# Side-chain replacements in a minibinder for the EREL1 PX domain

The target was the PX domain of the Arabidopsis thaliana protein EREL1.

Target sequence: YCVTIPSWIVLPKSRNSDPVVFYRVQVSVQSPEGITTMRGVLRRFNDFLKLLTDLKRTFPRKGFPSAPPKGLLRMKSRAVLEERRCSLEEWITKLLSDIELARSVVVASFLELEAAAR

Starting binder sequence: SFPIEINTPPSAAQLTELIAKTKEQIANMDRIGAIRGMTDDERERRSLLAEIVRQLEGMLRALQ

Backbone model:
């Protein structure tokens, strides 16, 4: 399978609250016939940090690429969101180049692939 | 409530899949919460995802 992060969604809560940002994590599964099935799951930046923490716990002897920086707390400009989207996409792609990590239950749960096995 | 903002407008097929997956994500949270309870943070996440579903469904209806 292939994972991309093609977009982000901003949900404003109120005028005095920080808006909430979700990243659309798209999973592409290609059949042997060449048919591509695409699925999306919404994840926040902290979900990626938890993914890294869980993987380090599960594979304590592995080296991991550095997670993208959290950035400034209140910066929500389109330029910052796009930079973070690109950084997260590069980061997840490097992470999943390791077949042992890509096969793990932690990653399968993060991508919700187990529901697709039906 | 304030409208969501999306950097890339999704197609009807992409909206349909994202709505279905997000509803599945909510249902999974509800299943786990029935077993061990939900924290306040988990309840807020559920509420945010539900609002996103409502707005995505509105966007899908506008395309049909």
């Amino acid at each position: 399978y292939c994972v991309t992060i093609p977009s982000w969604i901003v949900l404003p809560k109120s005028r005095n609250s920080d808006p909430v940002v979700f990243y659309r994590v798209q999973v592409s599964v290609q059949s042997p016939e060449g048919i591509t099935t695409m699925r999306g799951v919404l994840r926040r930046f902290n979900d990626f940090l938890k993914l890294l923490t869980d993987l380090k716990r599960t594979f304590p002897r592995k080296g991991f690429p550095s997670a993208p920086p959290k950035g400034l707390l209140r910066m929500k400009s389109r330029a910052v969101l796009e930079e973070r989207r690109c950084s997260l996409e590069e980061w997840i792609t490097k992470l999943l180049s390791d077949i042992e990590l890509a096969r793990s239950v932690v990653v399968a749960s993060f991508l919700e692939l187990e529901a697709a096995a039906r | 409530s304030f409208p969501i903002e999306i950097n890339t407008p999704p197609s009807a097929a992409q909206l349909t899949e994202l709505i279905a997956k997000t509803k599945e994500q909510i249902a999974n949270m509800d299943r786990i919460g029935a077993i061990r309870g939900m924290t306040d943070d988990e309840r807020e996440r559920r509420s945010l995802l539900a609002e996103i579903v409502r707005q995505l469904e509105g966007m899908l209806r506008a395309l049909q």

Every structure and effect on binding described here was computed, and none was measured.

## Phe2Leu, Asn7Ile and Glu44Lys

Leucine, isoleucine and lysine in place of the binder's Phe2, Asn7 and Glu44 were predicted to destabilize the complex greatly. Originally, loop residues Phe2 and Asn7 lay against target Pro12 and Trp8, respectively, while Glu44 in helix 2 paired with target Lys13. Reversing that charge may have caused repulsion, but the variant could not be placed reliably, leaving the cause open. The starting design remained the incumbent.

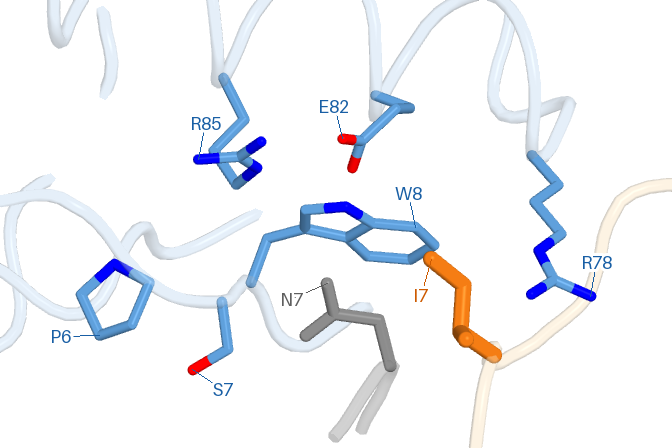
Asn7Ile, with the old side chain gray, the new one orange and target residues, including Ser7, Trp8 and Arg78, blue. Throughout, dashed lines are the polar contacts of just the one model drawn; the description keeps to bonds found in a majority of the models.

## Asn7Ser

Serine in place of Asn7 came out far ahead in the prediction and gave a new incumbent. The residue kept its hydrogen bonds to the backbone of target Trp8, and its own backbone now also bonded to target Arg78. A smaller polar side chain plausibly fitted better where the chains ran so close together.

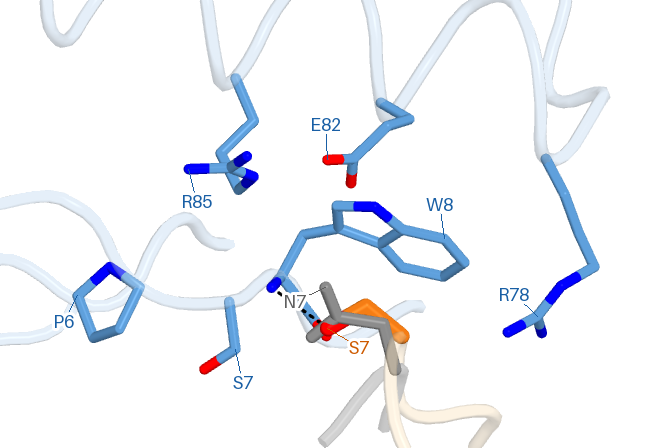
Asn7Ser beside target Ser7, Trp8 and Arg78.

## Ile6Phe, Arg31Gln and Leu48Tyr

With phenylalanine, glutamine and tyrosine in place of Ile6, Arg31 and Leu48, the variant fell far behind in the prediction. Phe6 in the loop still touched target Ile9, Gln31 in helix 1 removed a like charge near target Arg118, and Tyr48 in helix 2 gained a hydrogen bond to target Lys13. These contacts did not explain the setback, though aromatic bulk may have fitted poorly.

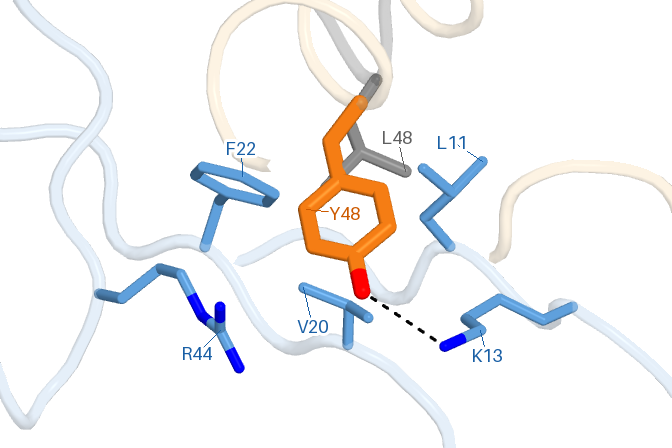
Leu48Tyr among target Leu11, Lys13, Val20 and Phe22.

## Leu48Val

Valine in place of Leu48 was predicted to destabilize the complex severely. Both side chains met target Leu11, Val20 and Phe22, although binder Phe2 lost touch with target Ser14. Valine branches next to the backbone, a shape that may have suited this helical site poorly.

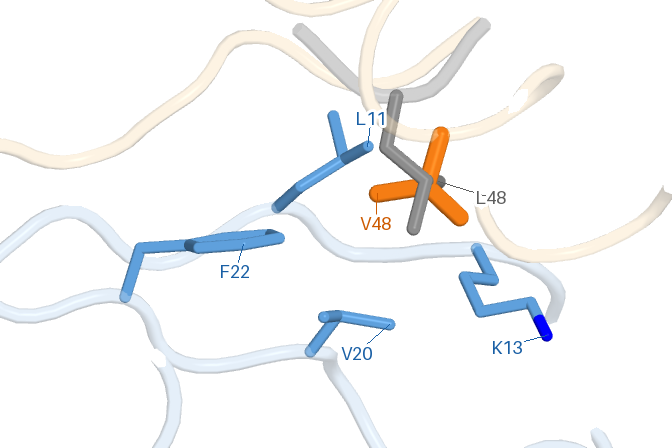
Leu48Val facing target Leu11, Val20 and Phe22.

## Glu17Gln, Leu18Ile and Gln25Tyr

Glutamine, isoleucine and tyrosine in place of Glu17, Leu18 and Gln25, all in helix 1, came out behind in the prediction. Gln17 gained a hydrogen bond to target Gly40, and Ile18 reached target Leu42. Tyr25, however, only grazed the target, whereas glutamine had bonded to the backbone of that same leucine. This loss may have outweighed the gains.

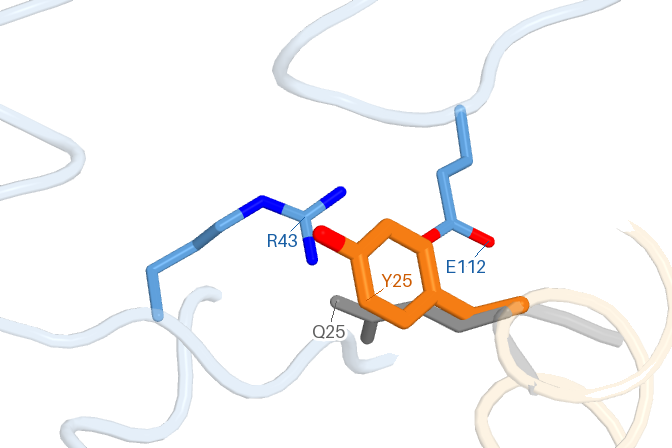
Gln25Tyr near target Arg43 and Glu112, with the old binder superimposed on the new pose.

## Glu51Ala

The prediction put alanine in place of Glu51 far behind the incumbent. This helix 2 glutamate had only brushed target Leu11, and alanine made no lasting contact. Binder Lys21 also left target Gly40, but such small differences hardly accounted for so large an effect.

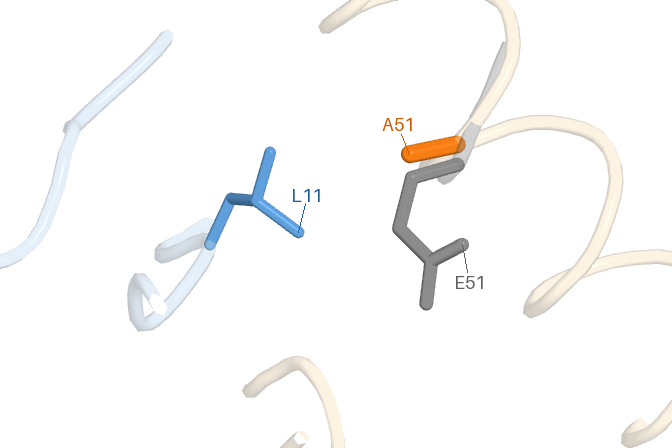
Glu51Ala near target Leu11.

## Glu5Phe and Gln25Arg

Phenylalanine in place of Glu5, with arginine in place of Gln25, was predicted to destabilize the complex strongly. In the loop, Phe5 kept the backbone pairing with target Val10 but gave up the salt bridge to target Arg78. Arg25 exchanged the hydrogen bond to target Leu42 for a salt bridge with target Glu112, while approaching the target's positive Arg43. Either replacement could have been responsible.

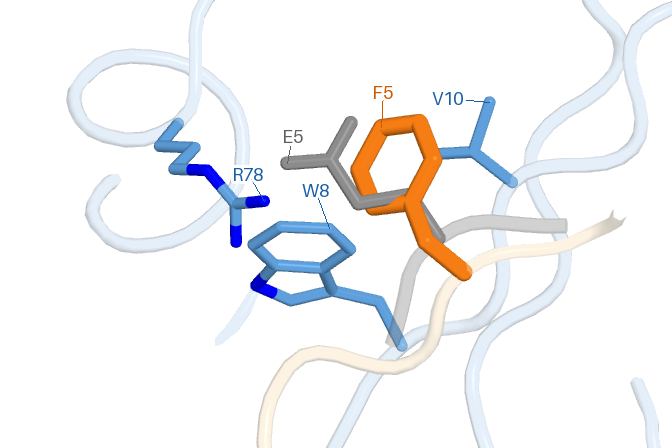
Glu5Phe with target Trp8, Val10 and Arg78.

## Phe2Pro, Glu5Ile and Ser7Asn

A variant bearing proline, isoleucine and asparagine in place of Phe2, Glu5 and Ser7 came out far behind in the prediction. Pro2 touched target Pro12 but no longer Ser14, and Ile5 lost both the packing against target Trp8 and the salt bridge to Arg78. Asn7 reproduced serine's contacts. Backbone pairing survived, suggesting that the loop's side chains also mattered.

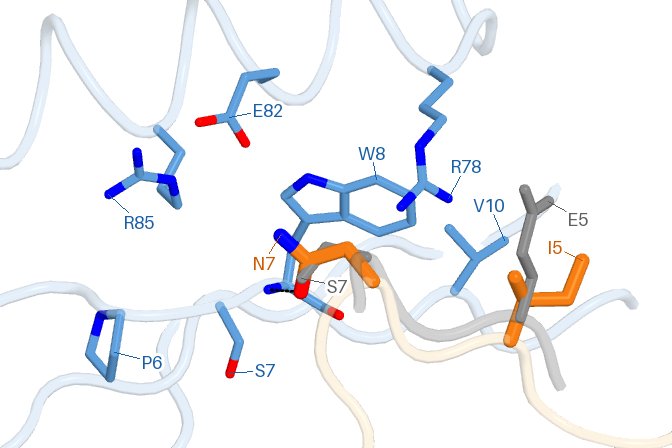
Ser7Asn and Glu5Ile opposite target Trp8, Val10 and Arg78.

## Glu5Ile and Ser7Asn

Isoleucine in place of Glu5 and asparagine in place of Ser7 were predicted to destabilize the complex, though less than when proline accompanied them. Proline therefore seemed to carry its own cost. The salt bridge to target Arg78 was again missing, and Asn7 lacked serine's side-chain hydrogen bond to target Trp8.

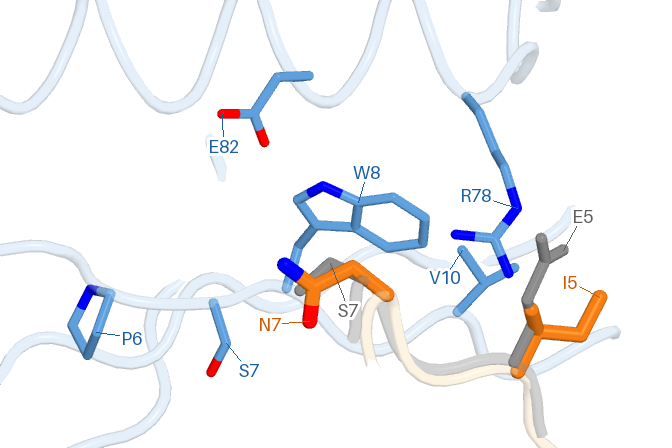
Ser7Asn and Glu5Ile alongside target Ser7, Trp8, Val10 and Arg78.

## Ser7Met and Leu48Phe

Methionine in place of Ser7 and phenylalanine in place of Leu48 left the variant far behind in the prediction. Serine had bonded to target Trp8, and leucine had rested against target Phe22. The larger residues may have crowded these sites, but the modelled pose was too uncertain to tell.

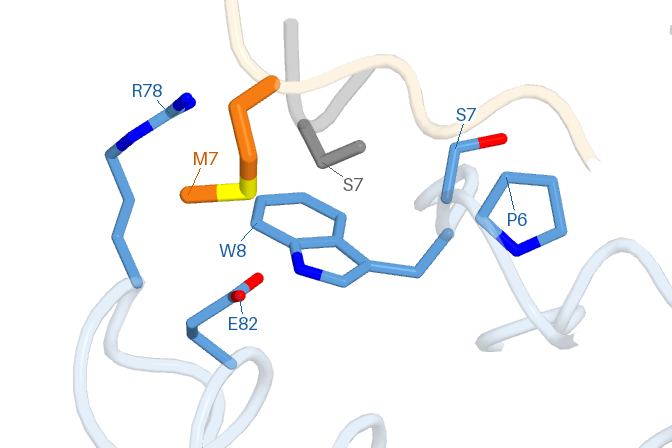
Ser7Met near target Trp8 and Arg78, with the variant superimposed on the earlier design's pose.

## Leu18Lys

Lysine in place of Leu18 was predicted to destabilize the complex. Like leucine, it lay against target Arg24, but it brought a positive charge that probably repelled the arginine. Binder Ile6 also lost its packing against target Ile9.

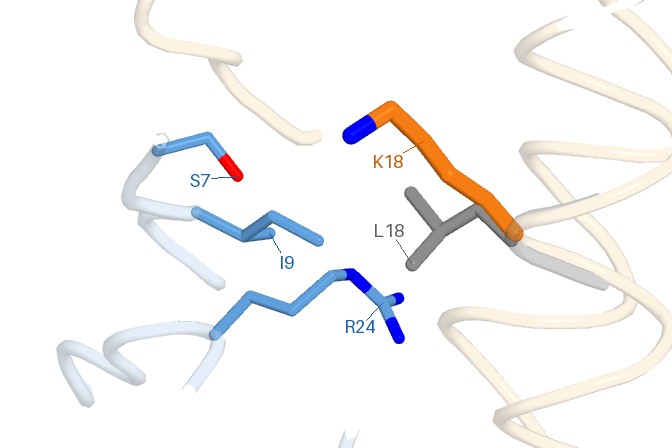
Leu18Lys beside target Ile9 and Arg24.

## Leu18Met and Arg45Val

Methionine in place of Leu18 and valine in place of Arg45 came out ahead in the prediction, and both entered the incumbent. Met18 lightly touched target Ile9 and Arg24. In helix 2, Arg45 had paired with target Asp47 but sat near target Arg43. Valine instead rested against target Arg44, which now formed a salt bridge with binder Asp41. Removing a positive charge from this basic patch may have helped, although neither replacement was tested alone.

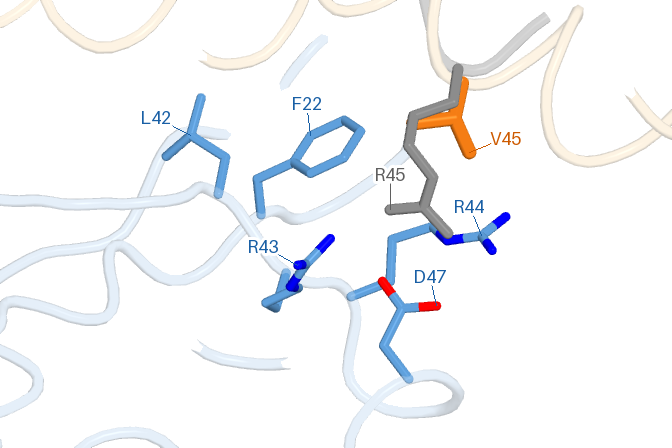
Arg45Val with target Arg43, Arg44 and Asp47.

## Glu24Arg

Arginine in place of Glu24 came out about level in the prediction, and the incumbent stayed. At this helix 1 position, a salt bridge to target Arg39 gave way to packing between like charges. Perhaps the bridge had contributed little, or the packing offset its loss.

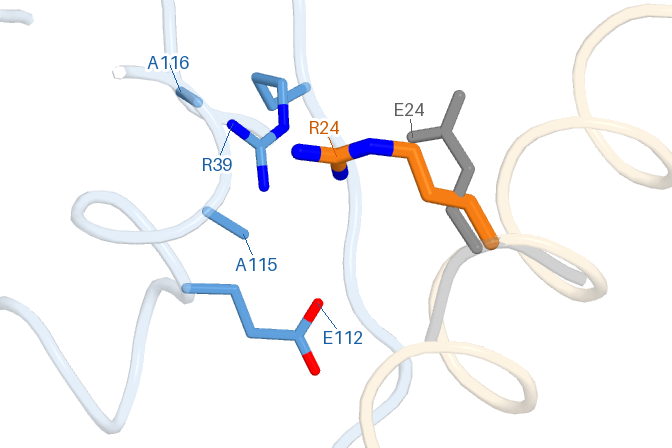
Glu24Arg near target Arg39 and Glu112.

## Phe2Leu, Lys21Asp and Leu48Asp

Leucine in place of Phe2, with aspartate in place of both Lys21 and Leu48, was predicted to stabilize the complex, and this variant became the incumbent. Where Lys21 in helix 1 had only skimmed the surface, Asp21 formed a salt bridge with target Arg24 and a hydrogen bond to the backbone of target Gly40. Asp48 stayed against target Phe22 and took over from binder Glu44 in pairing with target Lys13. Leu2 retained only the contact with target Pro12. Better charge matching was a likely explanation, but no single replacement could be credited.

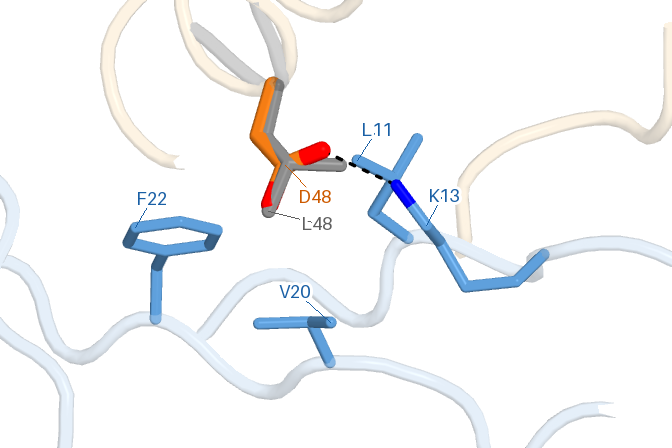
Leu48Asp among target Leu11, Lys13 and Phe22.

## Val45Trp

Tryptophan in place of Val45 fell behind in the prediction. Its ring extended the contact from target Arg44 to Phe22 and Arg43, while binder Glu17 lost a salt bridge with target Arg24. Accommodating the bulk may have shifted the binder.

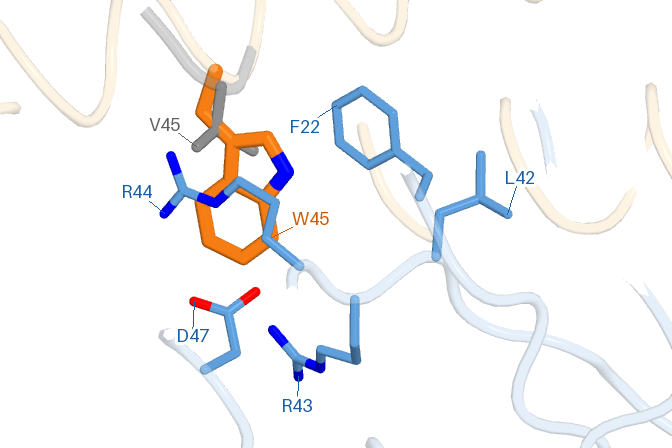
Val45Trp against target Phe22, Arg43 and Arg44.

## Glu5Ile and Asn28Arg

Isoleucine in place of Glu5 and arginine in place of Asn28 left predicted stability essentially unchanged and were not retained. Ile5 again lost the salt bridge to target Arg78. Where Asn28 in helix 1 had simply touched target Glu112, arginine paired with target Glu112 and Glu114, albeit near Arg43. The gain and loss may have cancelled.

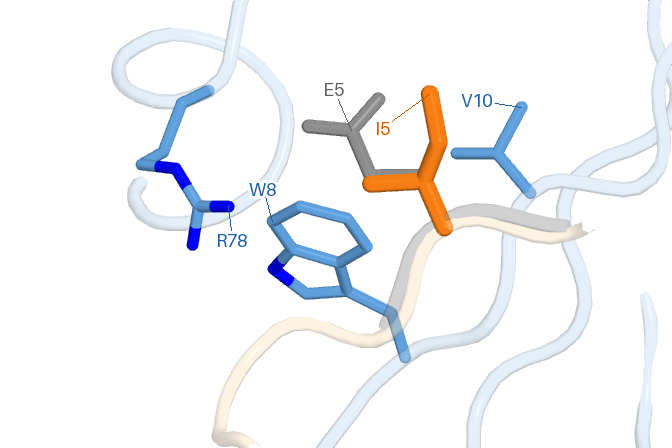
Glu5Ile beside target Trp8, Val10 and Arg78.

## What the target wants from a binder

The best design came out far ahead of the start in the prediction, with a confidently modelled interface. It carried the replacements Leu2, Ser7, Met18, Asp21, Val45 and Asp48.

Final binder sequence: SLPIEISTPPSAAQLTEMIADTKEQIANMDRIGAIRGMTDDEREVRSDLAEIVRQLEGMLRALQ

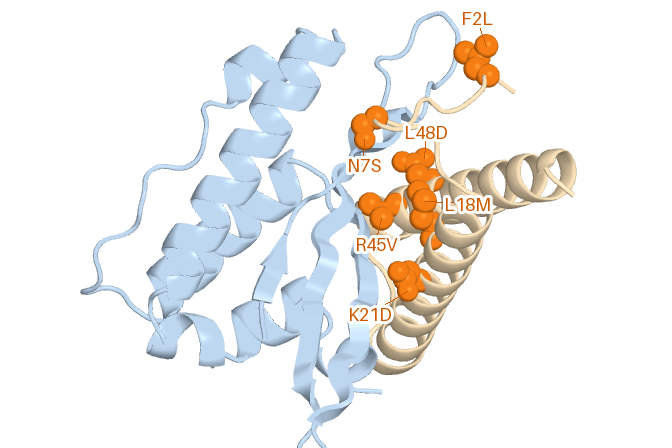
The final complex, with the target pale blue, the binder pale orange and side chains differing from the start as orange spheres.

The predictions favored a binder loop that paired its backbone with target Trp8 and Val10, with a small polar serine at position 7 and, less certainly, a glutamate at position 5 facing target Arg78. The binder's aliphatic Ile4, Ile6, Leu49 and Ile52 covered the hydrophobic surface of target Ile9, Leu11, Phe22 and Leu42.

Around that surface the target was largely basic. Favored combinations placed aspartates at binder positions 21 and 48, opposite target Arg24 and Lys13, and uncharged residues of moderate size at 18 and 45. They retained binder Gln25, bonded to the target backbone, and Glu51, whose role remained unexplained. The predictions argued directly against lysine at binder position 18, tryptophan at 45, valine at 48 and alanine at 51. Proline at 2 and bulkier residues at 6, 7, 25 and 48 also looked best avoided, though that evidence came only from combined replacements.